Side chains at the interface of a minibinder and Q9ZU90

A phenylalanine on one helix of the target, the protein with UniProt accession Q9ZU90, sat among two tryptophans, a phenylalanine and a leucine of a helical, 100-residue minibinder. The structures and outcomes described here were all computed from models of the interface, and none was measured.

Target sequence: MKTELEEEEEEEWRSVHEVLLIVLPYLHSLFELLSMIRVSRSLRDAIRDETALWTKLVIEPPLSSRLTDDILSEFSSKSAGKLKTLILRQCLMVTNKGLRRVVDANPLITKIIVPGCSGLTPEGIMECVESLSKNNHKLETLHINGVNGFTKQHLSALYTYLSSEGTIDLEVCPKCDEVRMIPSCSRESCNQKQRKCRGCWLCIPRCAECAVCLVGSDTESQEAACGNDDVLCLECWLVLPKCRFCNKPYCTNHSSRRHEIAITDAASRPSFECEACYYRAGTNPYEVDYQI

Starting binder: TDQERINDYMQEANELQDEGNYELAVLMFFLAIFISREHNDKTMVAQIYNRLATLFSQMGNHELAIWWYRFALDVATELGDQETIQDVRDELERIKSQHE

Modelled complex:
């Protein structure tokens, strides 16, 4: 009969591997993978040997702010040429050259999702997509919102490299005739085929939180604390936490700008001071060690 | 239930962390995170981020600890959870003083 210590050690080892197999389908970001490989050599080796994990590379805030071309190449090399999905959100330090290296090393990529990567250009994207088109390979998804300077000619050329069901997150805006992202609107009146709100962010005023259109509804437009004339629909405004002093909310994307106010009353709603009100009090809100 | 699963994973992870079994503790925390995200339980997500940060700090990986504390702070700030915000700020300040 095995001793209890021998059974515990065997069960613990099998439990680590068994739990890892349960966790694997839910891993989607590089930061989660990097955290796990820093735990032990055994876990690092198990993750390295599981090549299915490396068909998808997701880099997003906060790690995205530190991602250079060289670091991107290092992380992508772990896929050993098998990368299929590349997602880079707000990777401001990535350039055309960095993206091209990843694409050249990974000919099986079918999804490129690079929102807010302002270091990229239309020409750099064209070169990457053109490189991937070799050997009858077809790109399925290209999300490039935030890359400035796309023209109708660029868009037309990009579609020649996509599969018949492939999608690009830019299109010609019917209002300004420029190549833009056109948000969908969840209002029931706008979900019908005769939509009047179809247009880019510059042409159609929209809620900064939910993107519903605010056309012809000045009374539905509420001021946000986010700045840059951002507005909210009444529904989002009502549910978002408000600055205690000016009664303006941040949208979810800007919620990190709140300066918290201590609240001991459990019946009270969460309270904060927005940056504008905080600076009026003469205190610098950015001395906290968010910079690593 | 999923809430019972989250609580069980968190209890197991905390016990494993106290025993120094960081391999299983991290994995149990990730199981709890994935279920909590599916249910949009942001309060639980902030708690688990804080636990992961503490775990990496105990392991001496202060860089990862700071990143997980920042995640916890972002979610706690969205929620207005002052207790979690203060706990995270205290831990960030402690780590910062060790590197001065």
């Amino acid at each position: 009969m095995k001793t209890e210590l021998e059974e515990e050690e065997e069960e613990e080892w099998r439990s680590v591997h068994e739990v890892l197999l349960i966790v694997l389908p839910y891993l989607h970001s590089l930061f989660e993978l990097l955290s796990m490989i820093r735990v032990s050599r055994s876990l690092r080796d198990a993750i390295r040997d599981e090549t299915a994990l490396w068909t998808k590379l997701v880099i997003e805030p906060p790690l995205s702010s530190r991602l250079t071309d060289d670091i991107l190449s290092e992380f992508s090399s772990k896929s050993a040429g098998k990368l299929k999905t590349l997602i880079l959100r707000q990777c401001l330090m990535v350039t055309n050259k960095g993206l091209r290296r990843v694409v050249d090393a990974n000919p099986l990529i079918t999804k490129i999702i690079v929102p807010g990567c302002s270091g990229l250009t239309p020409e750099g994207i064209m070169e990457c997509v053109e490189s991937l088109s070799k050997n009858n390979h077809k790109l399925e998804t290209l999300h490039i919102n935030g890359v400035n300077g796309f023209t109708k000619q660029h868009l037309s050329a990009l579609y020649t490299y996509l599969s018949s069901e492939g999608t690009i997150d830019l299109e010609v805006c019917p209002k300004c005739d420029e190549v833009r992202m056109i948000p969908s609107c969840s209002r029931e009146s706008c979900n019908q085929k005769q939509r009047k709100c179809r247009g880019c962010w510059l042409c159609i005023p929209r809620c900064a939180e939910c993107a519903v259109c605010l056309v012809g509804s000045d009374t539905e437009s509420q001021e946000a604390a986010c700045g840059n004339d951002d507005v909210l629909c009444l529904e989002c405004w009502l549910v978002l936490p408000k600055c205690r002093f000016c009664n303006k909310p941040y949208c979810t994307n800007h919620s990190s700008r709140r300066h918290e106010i201590a609240i001991t009353d459990a019946a009270s709603r969460p309270s904060f001071e927005c940056e504008a009100c905080y600076y009026r009090a003469g205190t610098n809100p950015y001395e906290v060690d968010y910079q690593i | 239930t999923d809430q019972e699963r989250i609580n069980d994973y968190m209890q197991e992870a905390n016990e494993l962390q106290d025993e120094g079994n960081y391999e299983l503790a991290v994995l149990m925390f990730f199981l709890a995170i994935f279920i909590s995200r599916e249910h949009n339980d942001k309060t639980m997500v902030a708690q688990i981020y804080n636990r992961l940060a503490t775990l990496f700090s105990q392991m001496g990986n202060h860089e990862l600890a700071i990143w997980w504390y920042r995640f916890a702070l972002d979610v706690a700030t969205e929620l207005g959870d002052q207790e979690t915000i203060q706990d995270v700020r205290d831990e960030l300040e402690r780590i910062k003083s060790q590197h001065e």

That target residue was Phe31, and Leu64, Trp67, Trp68 and Phe71 met it from binder helix 4. Binder helix 2 covered a hydrophobic strip running from target Val16 to Val39, helix 3 also reached Val39, and helix 5 lay beside a loop near the target's C-terminus. Each round edited the running best, the top design up to that point.

Round 1 introduced F30M, and the predicted affinity was conserved. On helix 2, methionine rested against target Glu32 and Met36 just as phenylalanine had, which suggested that an aromatic ring was not essential there. The starting design remained the running best.

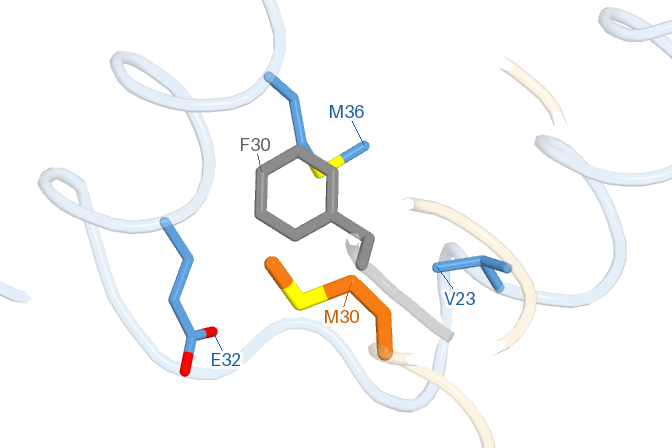
F30M is shown with the old side chain in gray, the new one in orange, and target Val23, Glu32 and Met36 in blue. Each close-up shows one of several predicted models, with close polar atoms joined by dashes; only those that persist from model to model count as bonds in the text.

In round 2, the I33M variant was predicted to bind slightly more strongly than the running best. Isoleucine at this helix 2 position had no lasting contact, whereas the longer methionine just grazed target Glu32. Binder Glu23 also picked up target Val16. These modest additions matched the modest gain, and Met33 was carried forward.

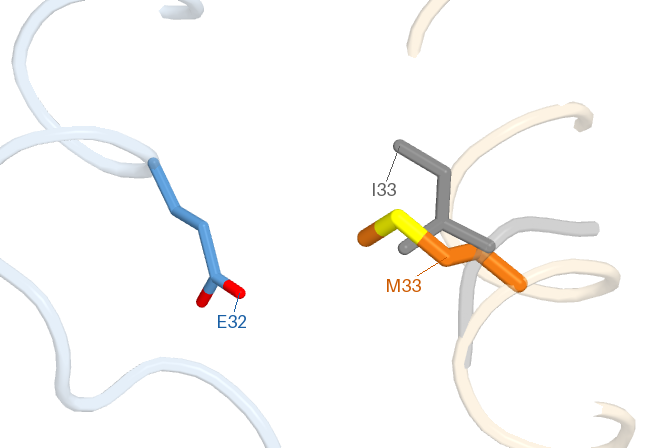
I33M is shown beside target Glu32.

For the binder carrying M33I/M59Q in round 3, the modelled association was on par with the running best. Restoring Ile33 removed the light touch on target Glu32. On helix 3, Met59 had leaned on target Val39, and glutamine instead formed a hydrogen bond to that residue's backbone. A polar contact apparently could stand in for a nonpolar one, but neither edit was kept.

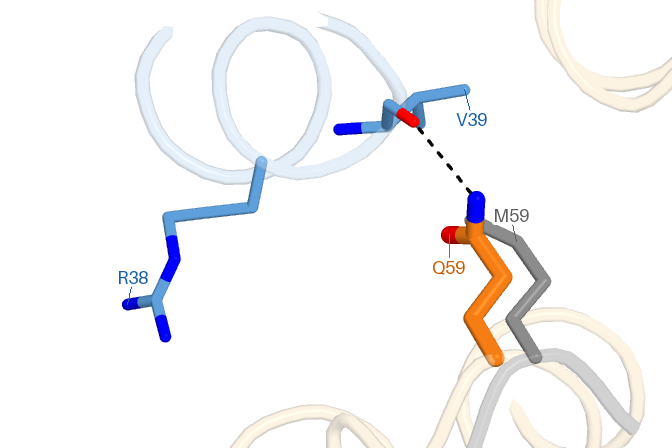
M59Q is shown with target Arg38 and Val39.

Given V26L/M33I in round 4, the binder was expected to bind the target worse. Val26 on helix 2 had contacted target Val39, and leucine reached Met36 as well, while position 33 again lost Glu32. The contacts did not readily explain the decline, although the larger leucine may have fitted less comfortably. Both edits were dropped.

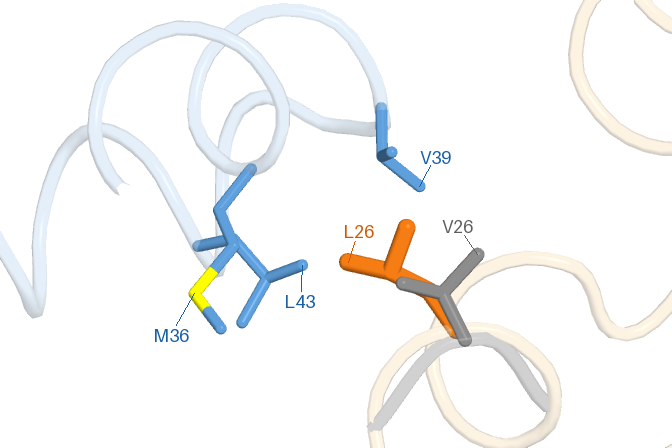
V26L is shown with target Met36, Val39 and Leu43.

Round 5 introduced M33I/Q82I, which left the computed affinity about the same. Gln82 on helix 5 had only brushed target Ser271, whereas isoleucine settled against Arg269 and Pro270. This packing may have offset the small loss of Met33, but the running best did not change.

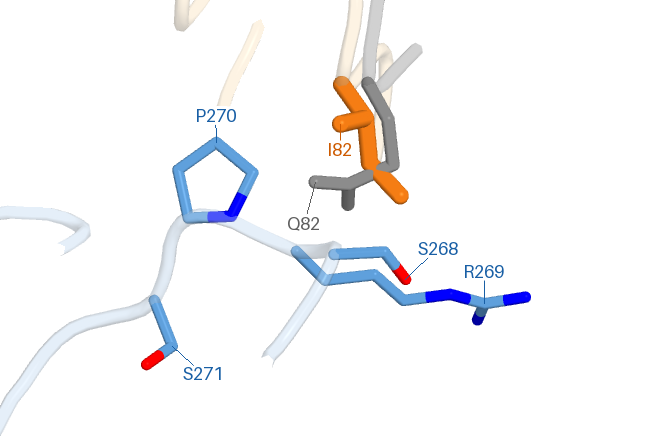
Q82I is shown with target Ser268, Arg269, Pro270 and Ser271.

In round 6, the M33I/I85F variant was predicted to bind more strongly than the running best. Ile85 on helix 5 had lacked a stable partner in that design, but phenylalanine reached target Pro270. Aromatic faces pack well against proline rings, which offered a likely explanation. Because M33I merely restored the starting residue, I85F was the only difference from the start and could take the credit. This variant became the running best.

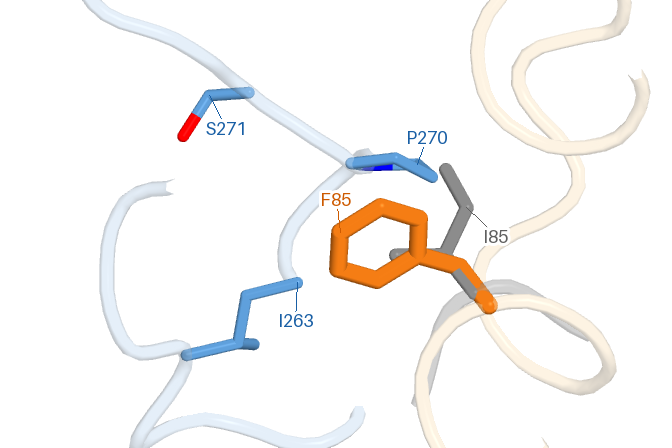
I85F is shown with target Ile263, Pro270 and Ser271.

With F71L in round 7, the modelled association was level with the running best. Phe71 on helix 4 had touched target Phe31 and Pro62, and leucine retained only Phe31. Elsewhere, binder Leu27 gained target Val16 and Met36, binder Arg37 gained His28, and binder Thr77 lost Pro241. The gains and losses may have cancelled, and Phe71 stayed.

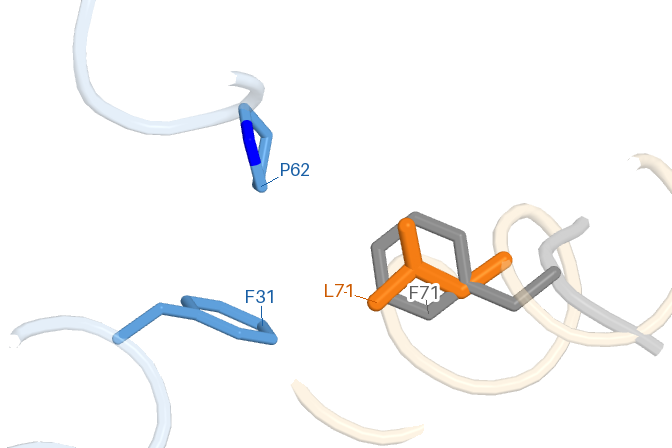
F71L is shown with target Phe31 and Pro62.

Given R70L/F85I in round 8, the binder was expected to bind worse. Leucine on helix 4 found target Tyr290, where Arg70 had made no consistent contact. However, Ile85 gave up Pro270 and only skimmed target Glu260, and binder Thr77 lost Pro241. Removal of the ring was the likelier cause, although R70L was never tried alone. Neither edit was retained.

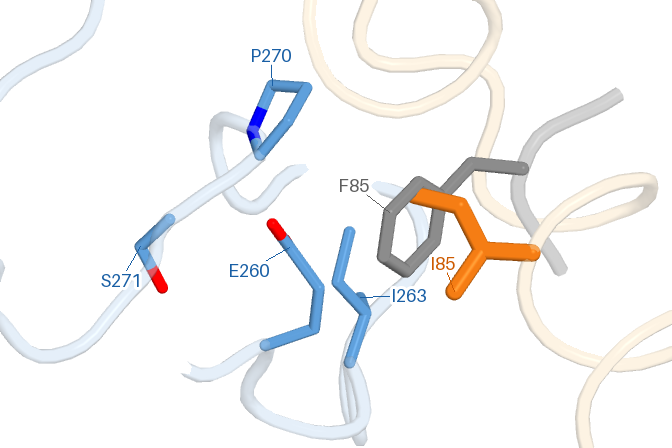
F85I is shown with target Glu260, Ile263, Pro270 and Ser271.

Round 9 introduced M59L/F85I, and the predicted affinity was roughly conserved. Leu59 lay against target Val39 as methionine had, Ile85 lost Pro270, and the binder shifted on the target. The leucine or the altered placement may have made up for the missing ring, but the contacts did not show how. The running best kept Met59 and Phe85.

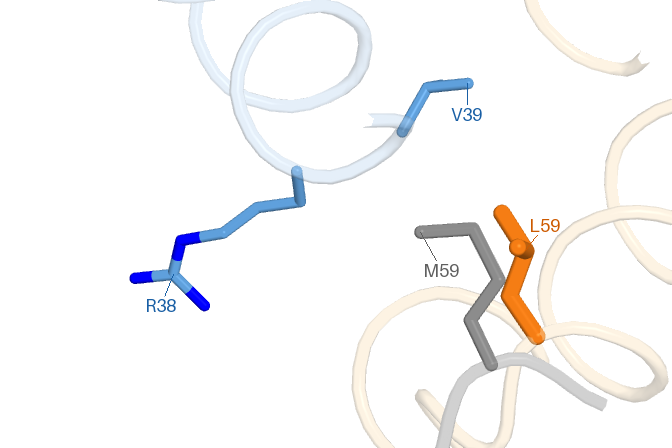
M59L is shown with target Arg38 and Val39.

In round 10, the L16Q variant was predicted to bind about as strongly as the running best. On helix 1, the edit traded a faint contact with target Glu12 for one with Trp13. Binder Tyr9 also met target Glu11, and the binder's own Glu12 packed against and hydrogen-bonded to target Trp13. These peripheral contacts seemed to count for little, and the edit was set aside.

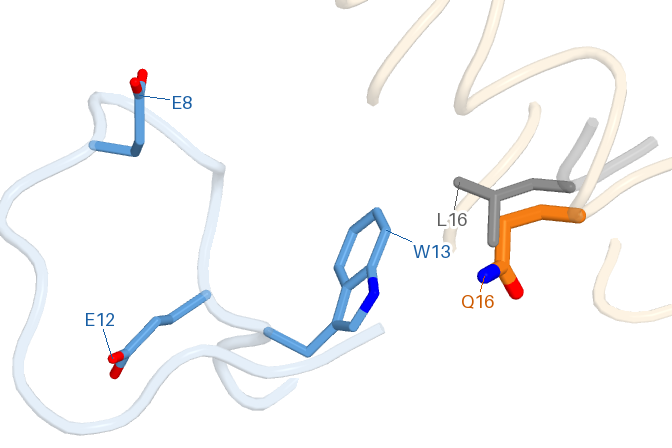
L16Q is shown with target Glu8, Glu12 and Trp13.

For the binder carrying F85I/Q86F in round 11, the modelled association was disfavored relative to the running best. Position 85 exchanged its hold on target Pro270 for a glancing contact with Glu260, and neither glutamine nor phenylalanine at 86 engaged the target reliably. One step along a helix turns a side chain by about 100 degrees, so the relocated ring probably faced away from the proline. The pair was discarded.

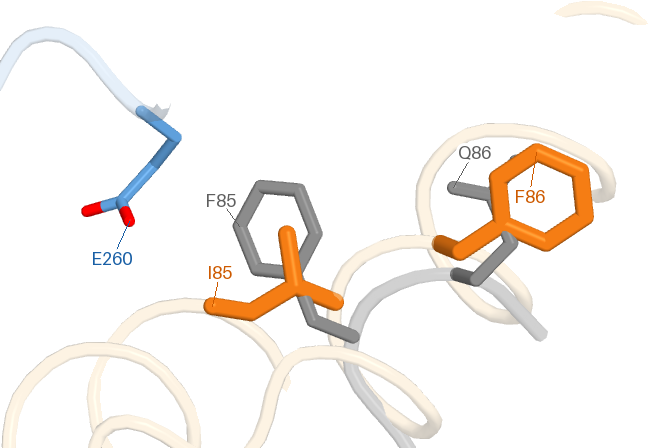
F85I/Q86F is shown near target Glu260, with the old binder superimposed on the new pose.

Given L16Q/M59L/L64F in round 12, the binder was expected to bind the target better. Leu64 on helix 4 had contacted target Phe31, Ser35 and Arg38, and phenylalanine kept these while adding Leu34. Leu59 stayed on target Val39, and Gln16 lost the faint contact with target Glu12. Binder Leu27 also gained target Val16, and binder Gln82 gained Ile263. Fuller packing by the ring beside Phe31 was a plausible reason, but the edits came together, so the credit was shared. All three were carried forward.

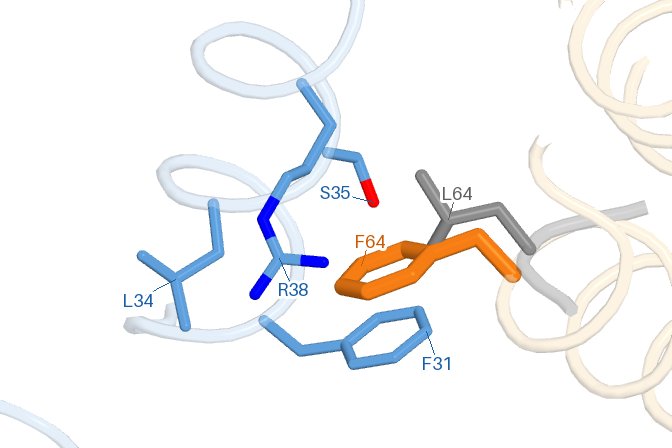
L64F is shown with target Phe31, Leu34, Ser35 and Arg38.

Round 13 introduced Q16L/L59M/F85I, and the computed affinity was compromised. Position 16 remained off the target and Met59 still met target Val39, but Ile85 lost Pro270. The binder moved, its Gln82 leaving target Ile263 and its Trp68 gaining Glu32. This variant differed from the start only by L64F, so Phe64 alone did not match the full combination. The reversions were not kept.

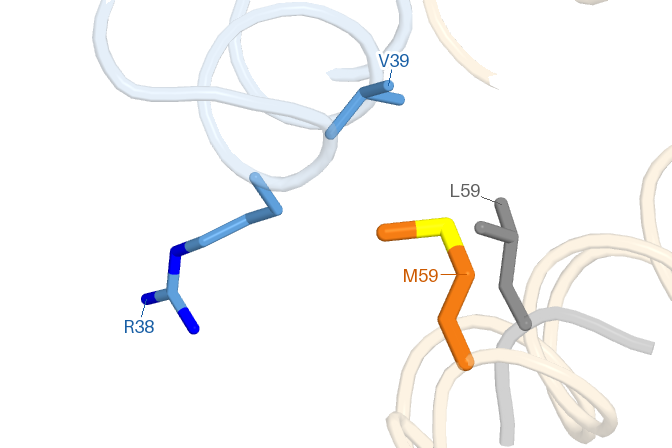
L59M is shown with target Arg38 and Val39.

In round 14, the G80Y/F85N variant was predicted to bind about as strongly as the running best. Gly80, in the loop before helix 5, had hardly reached target Arg269 and Pro270, whereas tyrosine lay against both. Asn85 left Pro270 for target Leu238 and Val239, hydrogen-bonding to the Leu238 backbone. Among other changes, binder Arg70 bonded to the backbone of target Ser256, while binder Asp74 came near the like-charged target Glu260. The tyrosine seemed to have taken over the role of Phe85 without a net gain, and the running best stood.

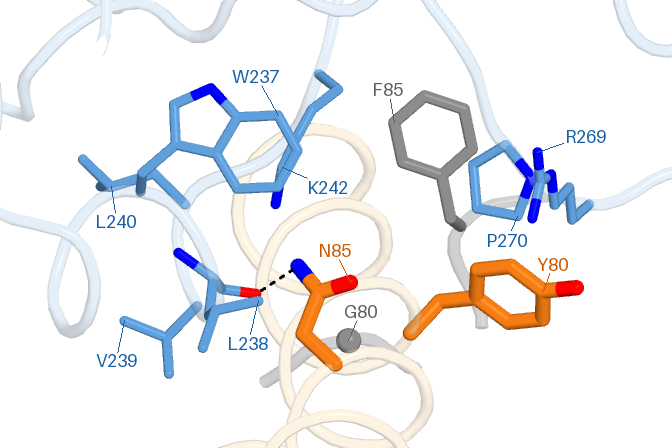
G80Y/F85N is shown with target Leu238, Val239, Arg269, Pro270 and nearby residues, with the old binder superimposed on the new pose.

The best design overall came from round 12. It carried L16Q/M59L/L64F/I85F and was predicted to bind far better than the start, with a confidently modelled interface.

Final binder: TDQERINDYMQEANEQQDEGNYELAVLMFFLAIFISREHNDKTMVAQIYNRLATLFSQLGNHEFAIWWYRFALDVATELGDQETFQDVRDELERIKSQHE

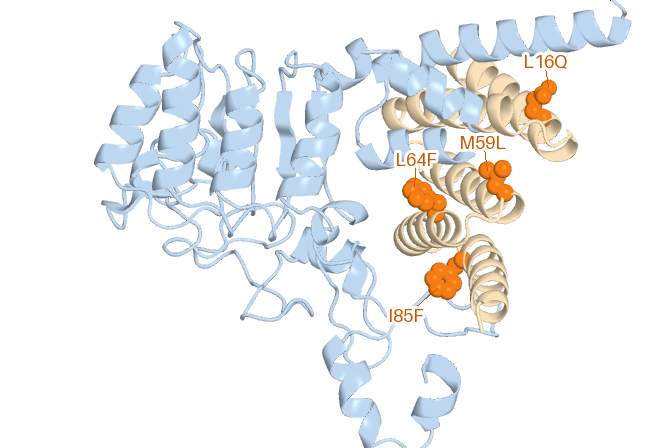
The final complex is shown with the target in pale blue, the binder in pale orange, and the side chains that differ from the start as orange spheres.

Taken together, the predictions favored a broad hydrophobic face with aromatic side chains at two target sites. Around target Phe31, the best binder placed Phe64, Trp67, Trp68 and Phe71, although leucine was tolerated at 71. At target Pro270, the predictions favored a ring, supplied by Phe85 or, about equally well, by Tyr80 paired with Asn85. Nonpolar binder residues at 24, 26, 27, 30, 31, 34, 56 and 59 covered the target strip from Val16 to Val39, with methionine acceptable at 30 and methionine or glutamine at 59. Polar contacts, never edited directly, completed the interface: binder Arg37 and Glu63 formed salt bridges with target Glu32 and Arg66, and binder Glu23 and Trp68 hydrogen-bonded to target Ser40 and Ser35.

The predictions generally disfavored leaving target Pro270 without its ring, and a phenylalanine at binder position 86 was no substitute. Enlarging binder Val26 also appeared unhelpful, and extra contacts from helix 1 brought no predicted gain on their own.